Side-chain changes in a minibinder against ornithine aminomutase subunit alpha

The alpha subunit of ornithine aminomutase from Clostridiaceae presents a long, largely helical surface on which aromatic and aliphatic side chains lie among charged and polar ones. A binder must cover the nonpolar stretches closely while accommodating polar groups that are costly to remove from water.

Target sequence: MKREDDFEKRREHLKSLTSEQLYERFWMLTQQVVKPMVDLAYSHTSPAIERSVVLRMGFSSLQAQPLIDYGTKWDLLGKGIGNVILTYAKLKDMNYLKAGDELSKGIGWEIVSLNLKGSDS

Starting binder, 76 residues: SNLTLAEKFLIYEKARLVQTIKELKEILAASTNKKHRKKMKKQIKVLEQIVEAGDNGDDEKLKALIYIAMALAIEQ

A model of the two together, with the target as the first chain:
């Protein structure tokens, strides 16, 4: 159980950081907490879930259908279409909505397939 | 294991996520950059929605929100 003075020490330290240092620390902590959750989500993939997940990520139904169709064609539905989109976004250093849009048009499936099927873990 | 995604999240991830959200809010409170604060607030909201989706047992929403949270973090 943490004491109140531990909270004050953390707050005092944060006040000494620049705006850029605060921003960097924010996103570092974010990735550290989210990465294990992505690993957990990856292992709970099913075809019935994939369309719903893509729609909830902010893609239109017009984008979602080809995303599922290409995922099936490339035998990547089992890796999770959300995971495919994230992988492509990371490989191309682009926004995930743009990555998903390109994938919905058939672009990028080969490089993602090589990455995901070549990194069995 | 036959546990759902939400069940595993509640057991293995929720406590650390809730603690991290608290720390992220402390960073937000110390930040004065308007553009940074806007992006930080958006991310914190998504993380809070993950907690809620997990509490509600909503696997589809939970999975989508986890992916969104990671996608936003990668953009930074």
């Amino acid at each position: 159980m943490k004491r109140e003075d531990d909270f004050e020490k953390r707050r005092e330290h944060l006040k000494s950081l620049t705006s850029e240092q605060l921003y960097e620390r924010f996103w570092m902590l974010t990735q550290q907490v989210v990465k294990p959750m992505v690993d957990l989500a990856y292992s709970h993939t099913s075809p019935a879930i994939e369309r719903s997940v893509v729609l909830r990520m902010g893609f239109s139904s017009l984008q979602a259908q080809p995303l599922i169709d290409y995922g099936t064609k490339w035998d990547l539905l089992g890796k999770g279409i959300g995971n495919v989109i994230l992988t492509y976004a990371k490989l191309k250093d682009m926004n995930y909505l743009k990555a998903g849009d390109e994938l919905s048009k058939g672009i990028g499936w080969e490089i993602v397939s090589l990455n995901l099927k070549g990194s069995d873990s | 294991s036959n546990l759902t995604l939400a069940e595993k999240f509640l057991i293995y991830e929720k406590a650390r996520l809730v603690q991290t959200i608290k720390e992220l809010k402390e960073i937000l409170a110390a930040s004065t950059n308007k553009k940074h604060r806007k992006k930080m607030k958006k991310q914190i909201k998504v993380l809070e929605q993950i907690v809620e989706a997990g509490d509600n047992g909503d696997d589809e929403k939970l999975k989508a929100l986890i992916y969104i949270a990671m996608a936003l973090a990668i953009e930074q």

The binder engages the target with three helices. Helix 1 runs along the target from F7 to H44, helix 2 meets the target's Y23, F26 and W27, and helix 3 reaches the target's V34, V53, M57 and L86. All structures and outcomes are computed rather than measured, with each effect drawn from a comparison of predicted interfaces. Every change is made in the binder, on the best design so far, called the baseline.

The M40S/E60R design is predicted to bind about as well as the starting baseline. In helix 2, serine keeps methionine's contact with target F26 but no longer reaches Y23. In helix 3, arginine gives up glutamate's salt bridge to target R56 and hydrogen bond to S52, and lies against target A48, I49 and S52. The lost interactions may be dispensable or offset by the new ones. Neither change is kept.

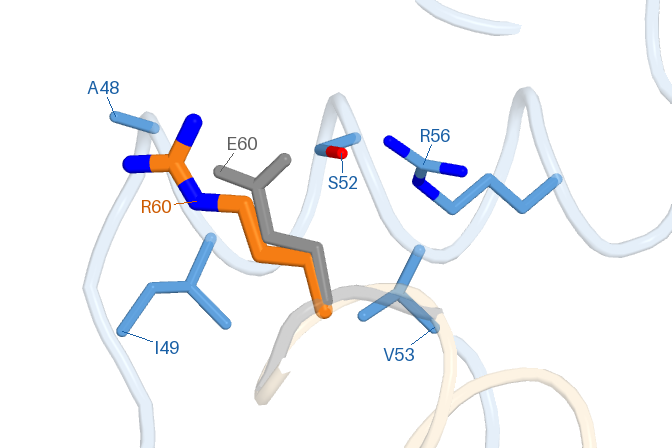
E60R, with the old side chain in gray, the new one in orange, and target A48, I49, S52, V53 and R56 in blue. Here and below, any dashes link polar atoms that lie close in one sampled model; a bond that most other predictions lack is treated as absent in the text.

If the binder is changed by K61A/A73V, it is expected to bind more strongly. Both positions lie in helix 3. Position 61 only grazes target R56 before and after, while valine at 73 adds target T30 to its contacts with W27 and Q31, though a backbone hydrogen bond to Q31 disappears. Binder L72 also gains contact with target W27, and binder I74 with target L86. Fuller nonpolar packing is a plausible cause, but the two changes are not separated. This design becomes the baseline.

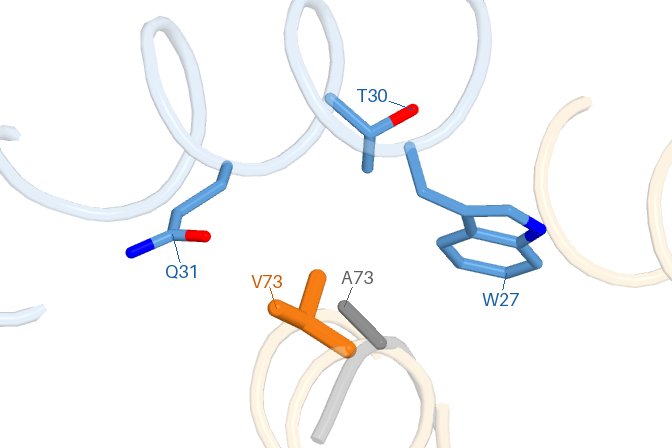
A73V beside target W27, T30 and Q31.

For predicted binding, E75Y/Q76L is harmful. At the end of helix 3, tyrosine trades glutamate's hydrogen bond to target N95 for contact with A89 and K90 and a hydrogen bond to the K90 backbone. The terminal leucine stays on target W27 but cannot reproduce glutamine's hydrogen bond to Y23, and binder L72 loses its contact with W27. The new interactions apparently do not repay these losses, and the baseline stands.

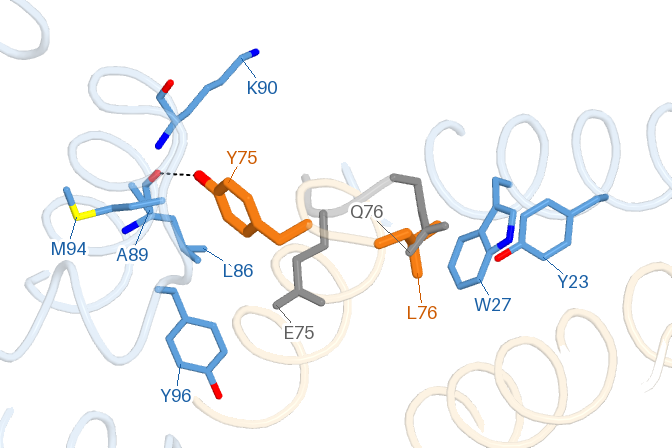
E75Y and Q76L among target Y23, W27, A89, K90 and Y96.

For the L17I/A64V design, computed affinity declines. Isoleucine in helix 1 meets target V33 and M37 as leucine does, and valine in helix 3 meets target V53 and R56 as alanine does. The unchanged partners explain little, although binder E13 loses contact with target P36. Both new residues branch close to the backbone, which may fit these helical positions poorly. The pair is dropped.

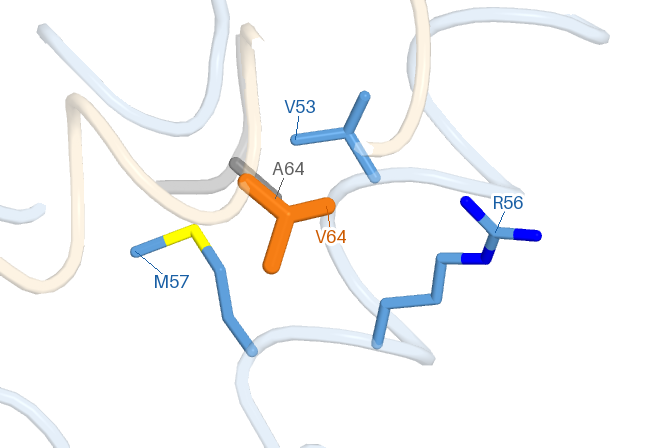
A64V facing target V53, R56 and M57.

Of the baseline and the Q43F/L72K design, the better predicted binder is the baseline. Phenylalanine in helix 2 touches the same target residues as glutamine: F26, W27 and T30. Lysine at 72 largely withdraws from target W27, and binder I74 loses target K90. Replacing a nonpolar contact on the indole ring with a charged side chain may be the cost, though the added bulk at 43 could also contribute.

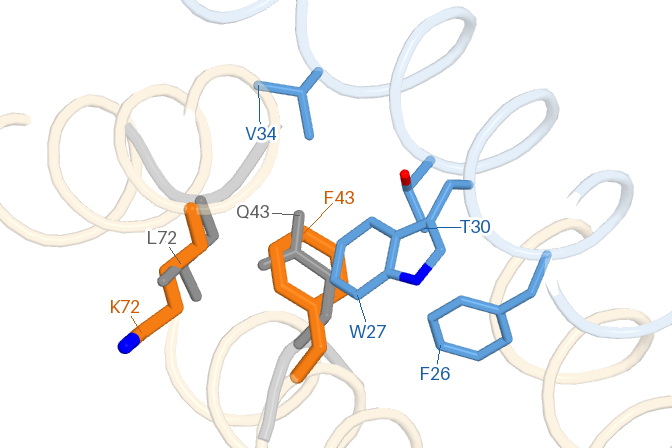
Q43F and L72K near target F26, W27, T30 and V34.

It would seem that R16E/E60P leaves predicted affinity higher. In helix 1, arginine rests on target V33, whereas glutamate hardly reaches it. Proline at 60 stays against target I49 and R56 but forfeits the hydrogen bond to S52 and the salt bridge to R56. These losses do not explain a gain; proline may help to fix the backbone near the start of helix 3. Both changes are carried forward.

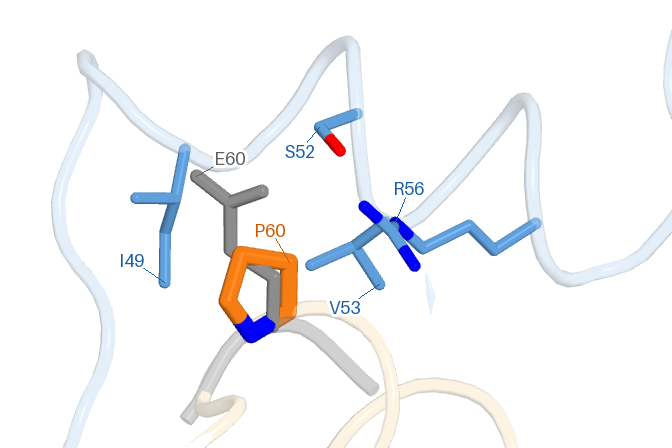
E60P beside target I49, S52, V53 and R56.

The L47F design should, by prediction, bind about as tightly as the baseline. Leucine in helix 2 only skims target V34 and M37, while the larger ring contacts both, along with T30 and V33. Binder A69 meanwhile loses target V34, so the ring may redistribute packing more than improve it. Leucine is retained.

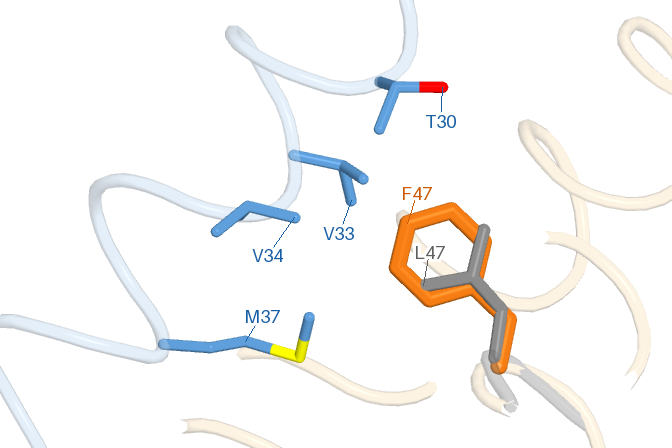
L47F with target T30, V33, V34 and M37.

With E13H/A64F, the binder is expected to bind far less strongly. Histidine in helix 1 keeps glutamate's contacts with target P36 and M37. Phenylalanine at 64 still touches target R56 and M57 but loses V53, and binder P60 and A61 both come away from target R56. Together with the earlier valine design, this suggests that position 64 has little spare room, although neither design isolates it. The baseline is unchanged.

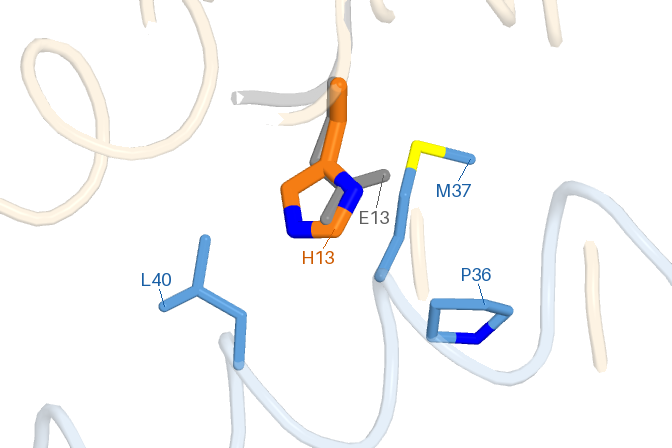
E13H next to target P36, M37 and L40.

For modelled binding, Q43G/I68L is severely harmful. Glycine removes the side chain that spans target F26, W27 and T30, and may also loosen helix 2. Leucine in helix 3 keeps target M57 and adds Y96, but target R56 loses its salt bridge with binder D58 and its contacts with binder P60 and A61. Either site could account for the decline, and both changes are discarded.

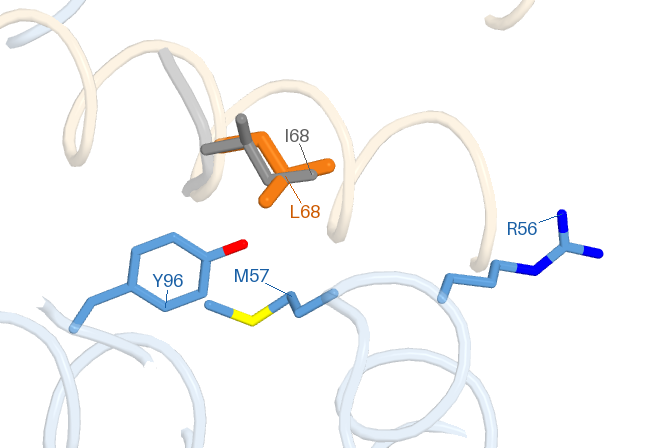
I68L near target R56, M57 and Y96.

For the M40L/I68D design, predicted affinity falls. Leucine at 40 preserves contact with target Y23 and F26 and adds W27. Aspartate at 68, however, only brushes target M57, against which isoleucine sits firmly. A short, charged side chain is a poor partner for methionine, making this the likelier source of the loss. Neither change is adopted.

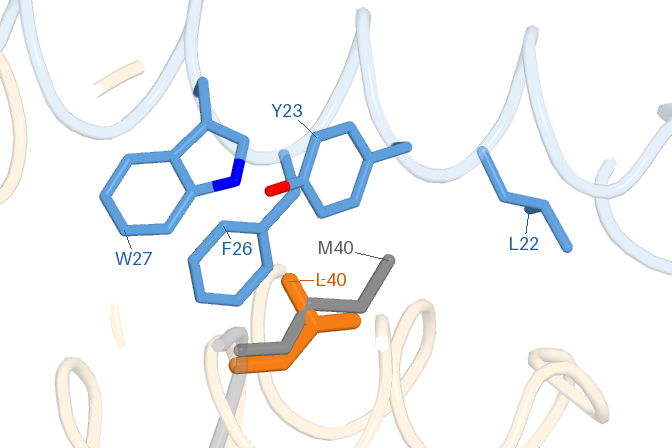
M40L among target L22, Y23, F26 and W27.

Between the baseline and the Y67F/A69L design, the prediction favors the baseline by a wide margin. Without its hydroxyl, the ring at 67 in helix 3 loses target A41, Y42 and V53, keeping M57, G82 and L86 and adding N83. Leucine at 69 meets target V34 as alanine does, but binder M70 loses that contact and binder I74 loses target L86. The missing hydroxyl, the extra bulk or both may disturb the seating of the helix.

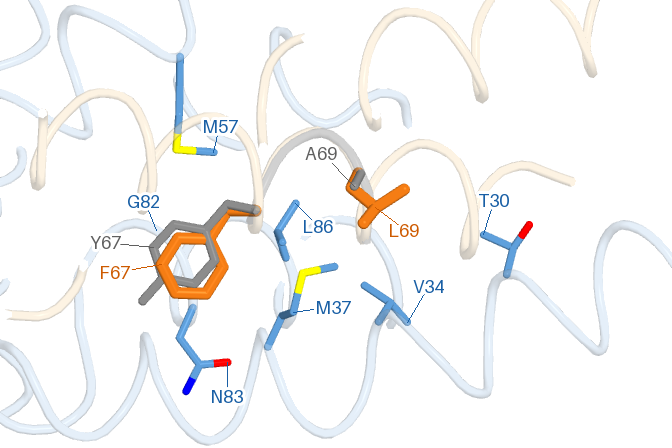
Y67F and A69L with target V34, M57, G82, N83 and L86.

K63A appears to leave computed affinity higher. This helix 3 lysine forms a salt bridge with target E50, hydrogen bonds to T45 and the H44 backbone, and contacts with A41 and V53; alanine retains only V53. In exchange, binder Y67 gains a hydrogen bond to the backbone of target Y42, and binder L5 reaches target A41. Lysine's polar bonds may not cover the cost of confining and desolvating it, and alanine may let its neighbors settle closer. K63A joins the baseline.

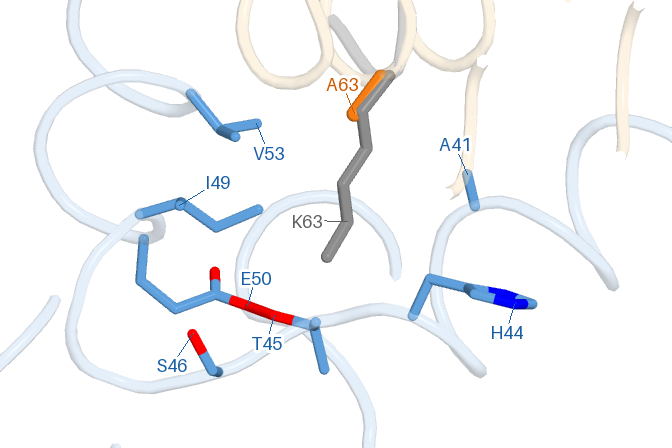
K63A facing target A41, H44, T45, E50 and V53.

The H36Y/Q43I design is expected to bind about as well as the baseline. Tyrosine in helix 2 keeps histidine's contact with target Y23, reaches S19 and hydrogen bonds to E20. Isoleucine covers target F26, W27 and T30 just as glutamine does, which suggests that fit matters more at 43 than the amide group. The pair is not carried forward.

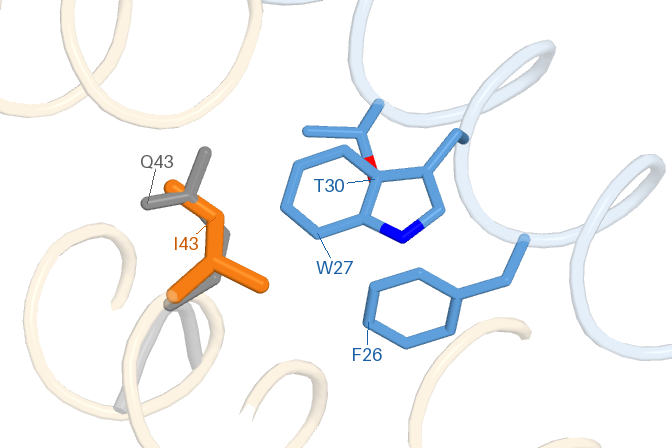
Q43I against target F26, W27 and T30.

If the binder carries K22V/N33A, it is predicted to bind about as strongly as before. Position 22 in helix 1 has no consistent target contact with either side chain, and loop position 33 remains at the fringe of target S19. Both seem too peripheral to matter, and the baseline stands.

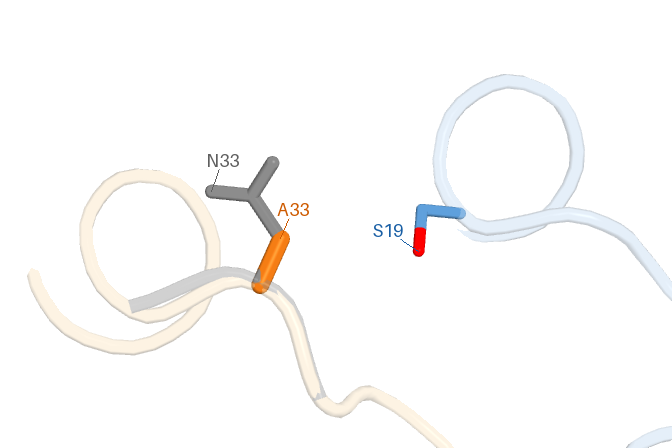
N33A near target S19.

For predicted binding, S31A/L72A is of little consequence. Loop position 31 makes only marginal contact with target L22 in either form, and alanine at 72 still rests on target W27. Leucine's full length therefore seems unnecessary, and the earlier Q43F/L72K decline more likely reflects the residues introduced than the leucine removed. Neither change is kept.

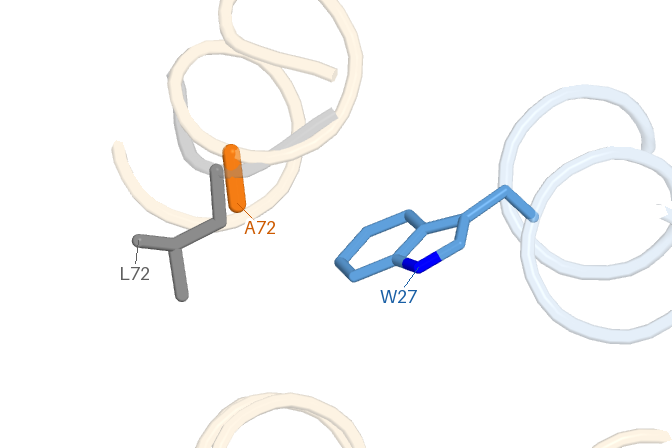
L72A beside target W27.

For the Q76L design, modelled affinity holds steady. The terminal leucine keeps glutamine's contact with target W27 and adds Y23, while binder V73 loses target T30. This points to E75Y as the probable cause of the E75Y/Q76L decline, with the caveat that the baseline has since changed. Glutamine stays.

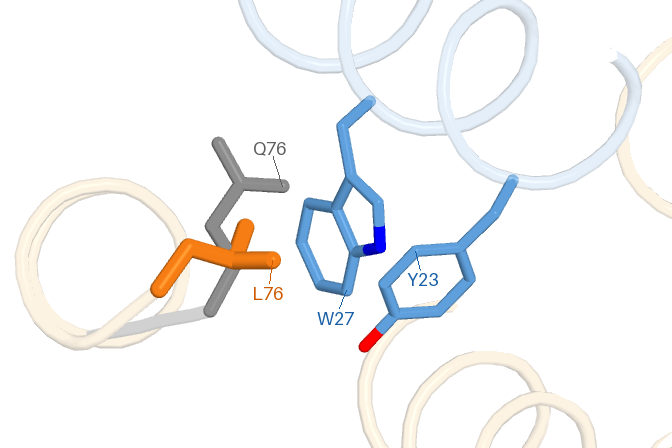
Q76L with target Y23 and W27.

Of the baseline and the E16Q design, neither is clearly the better predicted binder. Glutamine, like glutamate, scarcely reaches target V33. A negative charge at 16 thus seems unnecessary for the earlier R16E/E60P gain, which may come from the proline or from removing arginine. Glutamate is retained.

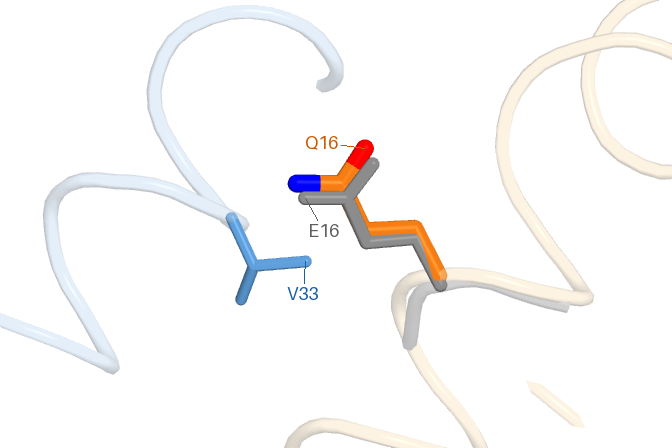
E16Q near target V33.

It would seem that F9W/H36L leaves predicted affinity about where it is. Tryptophan in helix 1 lies on target M37, as phenylalanine does, without finding another partner. Leucine at 36 gives up target E20 but holds Y23, which binder K39 now also touches. Both positions appear tolerant of these replacements, and the baseline remains.

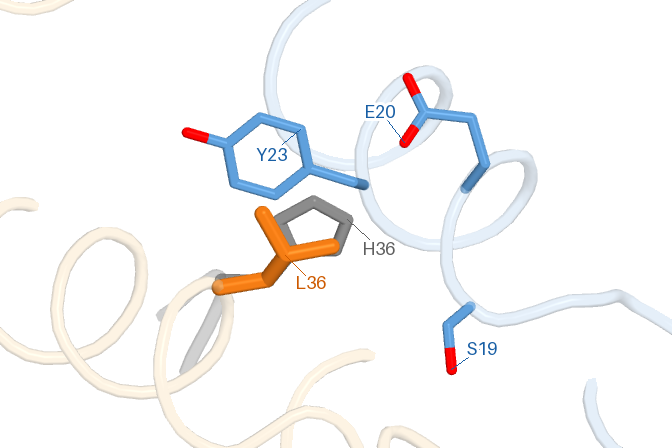
H36L beside target S19, E20 and Y23.

The best design overall is R16E/E60P/K61A/K63A/A73V. It is predicted to bind far better than the starting binder, and its interface is modelled with confidence.

Final sequence: SNLTLAEKFLIYEKAELVQTIKELKEILAASTNKKHRKKMKKQIKVLEQIVEAGDNGDDPALAALIYIAMALVIEQ

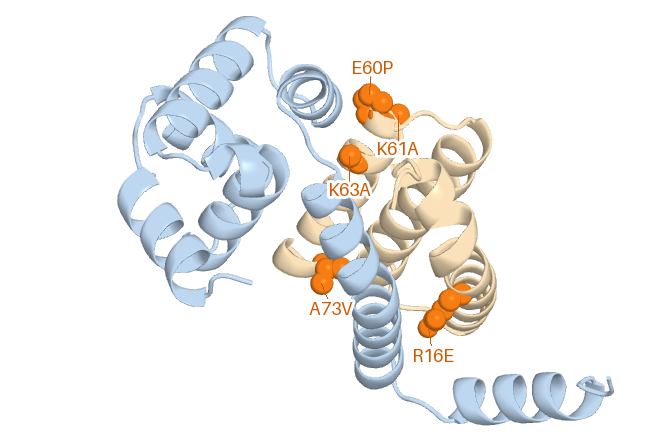
The final complex, with the target in pale blue, the binder in pale orange and the side chains that differ from the start as orange spheres.

The predictions favor a binder that covers this target with close, mostly nonpolar packing. In helix 1, L5, F9, L17, L24 and I27 follow the target's hydrophobic surface, flanked by a hydrogen bond from binder K8 to target H44 and a salt bridge from binder E26 to target R10; most of these positions are untested. In helix 2, M40, Q43 and I44 cover the target's aromatic cluster. Position 43 accepts a medium-sized glutamine or isoleucine, whereas designs with glycine or phenylalanine there fare worse.

In binder helix 3, the predictions favor compact residues facing the target from S52 to M57: proline at 60 and alanine at 61, 63 and 64. Of the retained changes, only K63A shows its benefit alone. Further along, the favored binder has tyrosine at 67 to bond to the target backbone, alanine at 69, nonpolar side chains at 68, 70, 73 and 74, and glutamate at 75 to meet target N95. The paired changes argue against bulk at 64 or 69, charge at 68 or 72, loss of the hydroxyl at 67 and tyrosine at 75. Extra contacts and salt bridges do not by themselves raise predicted affinity, which appears to depend more on how closely the helices can seat against the target.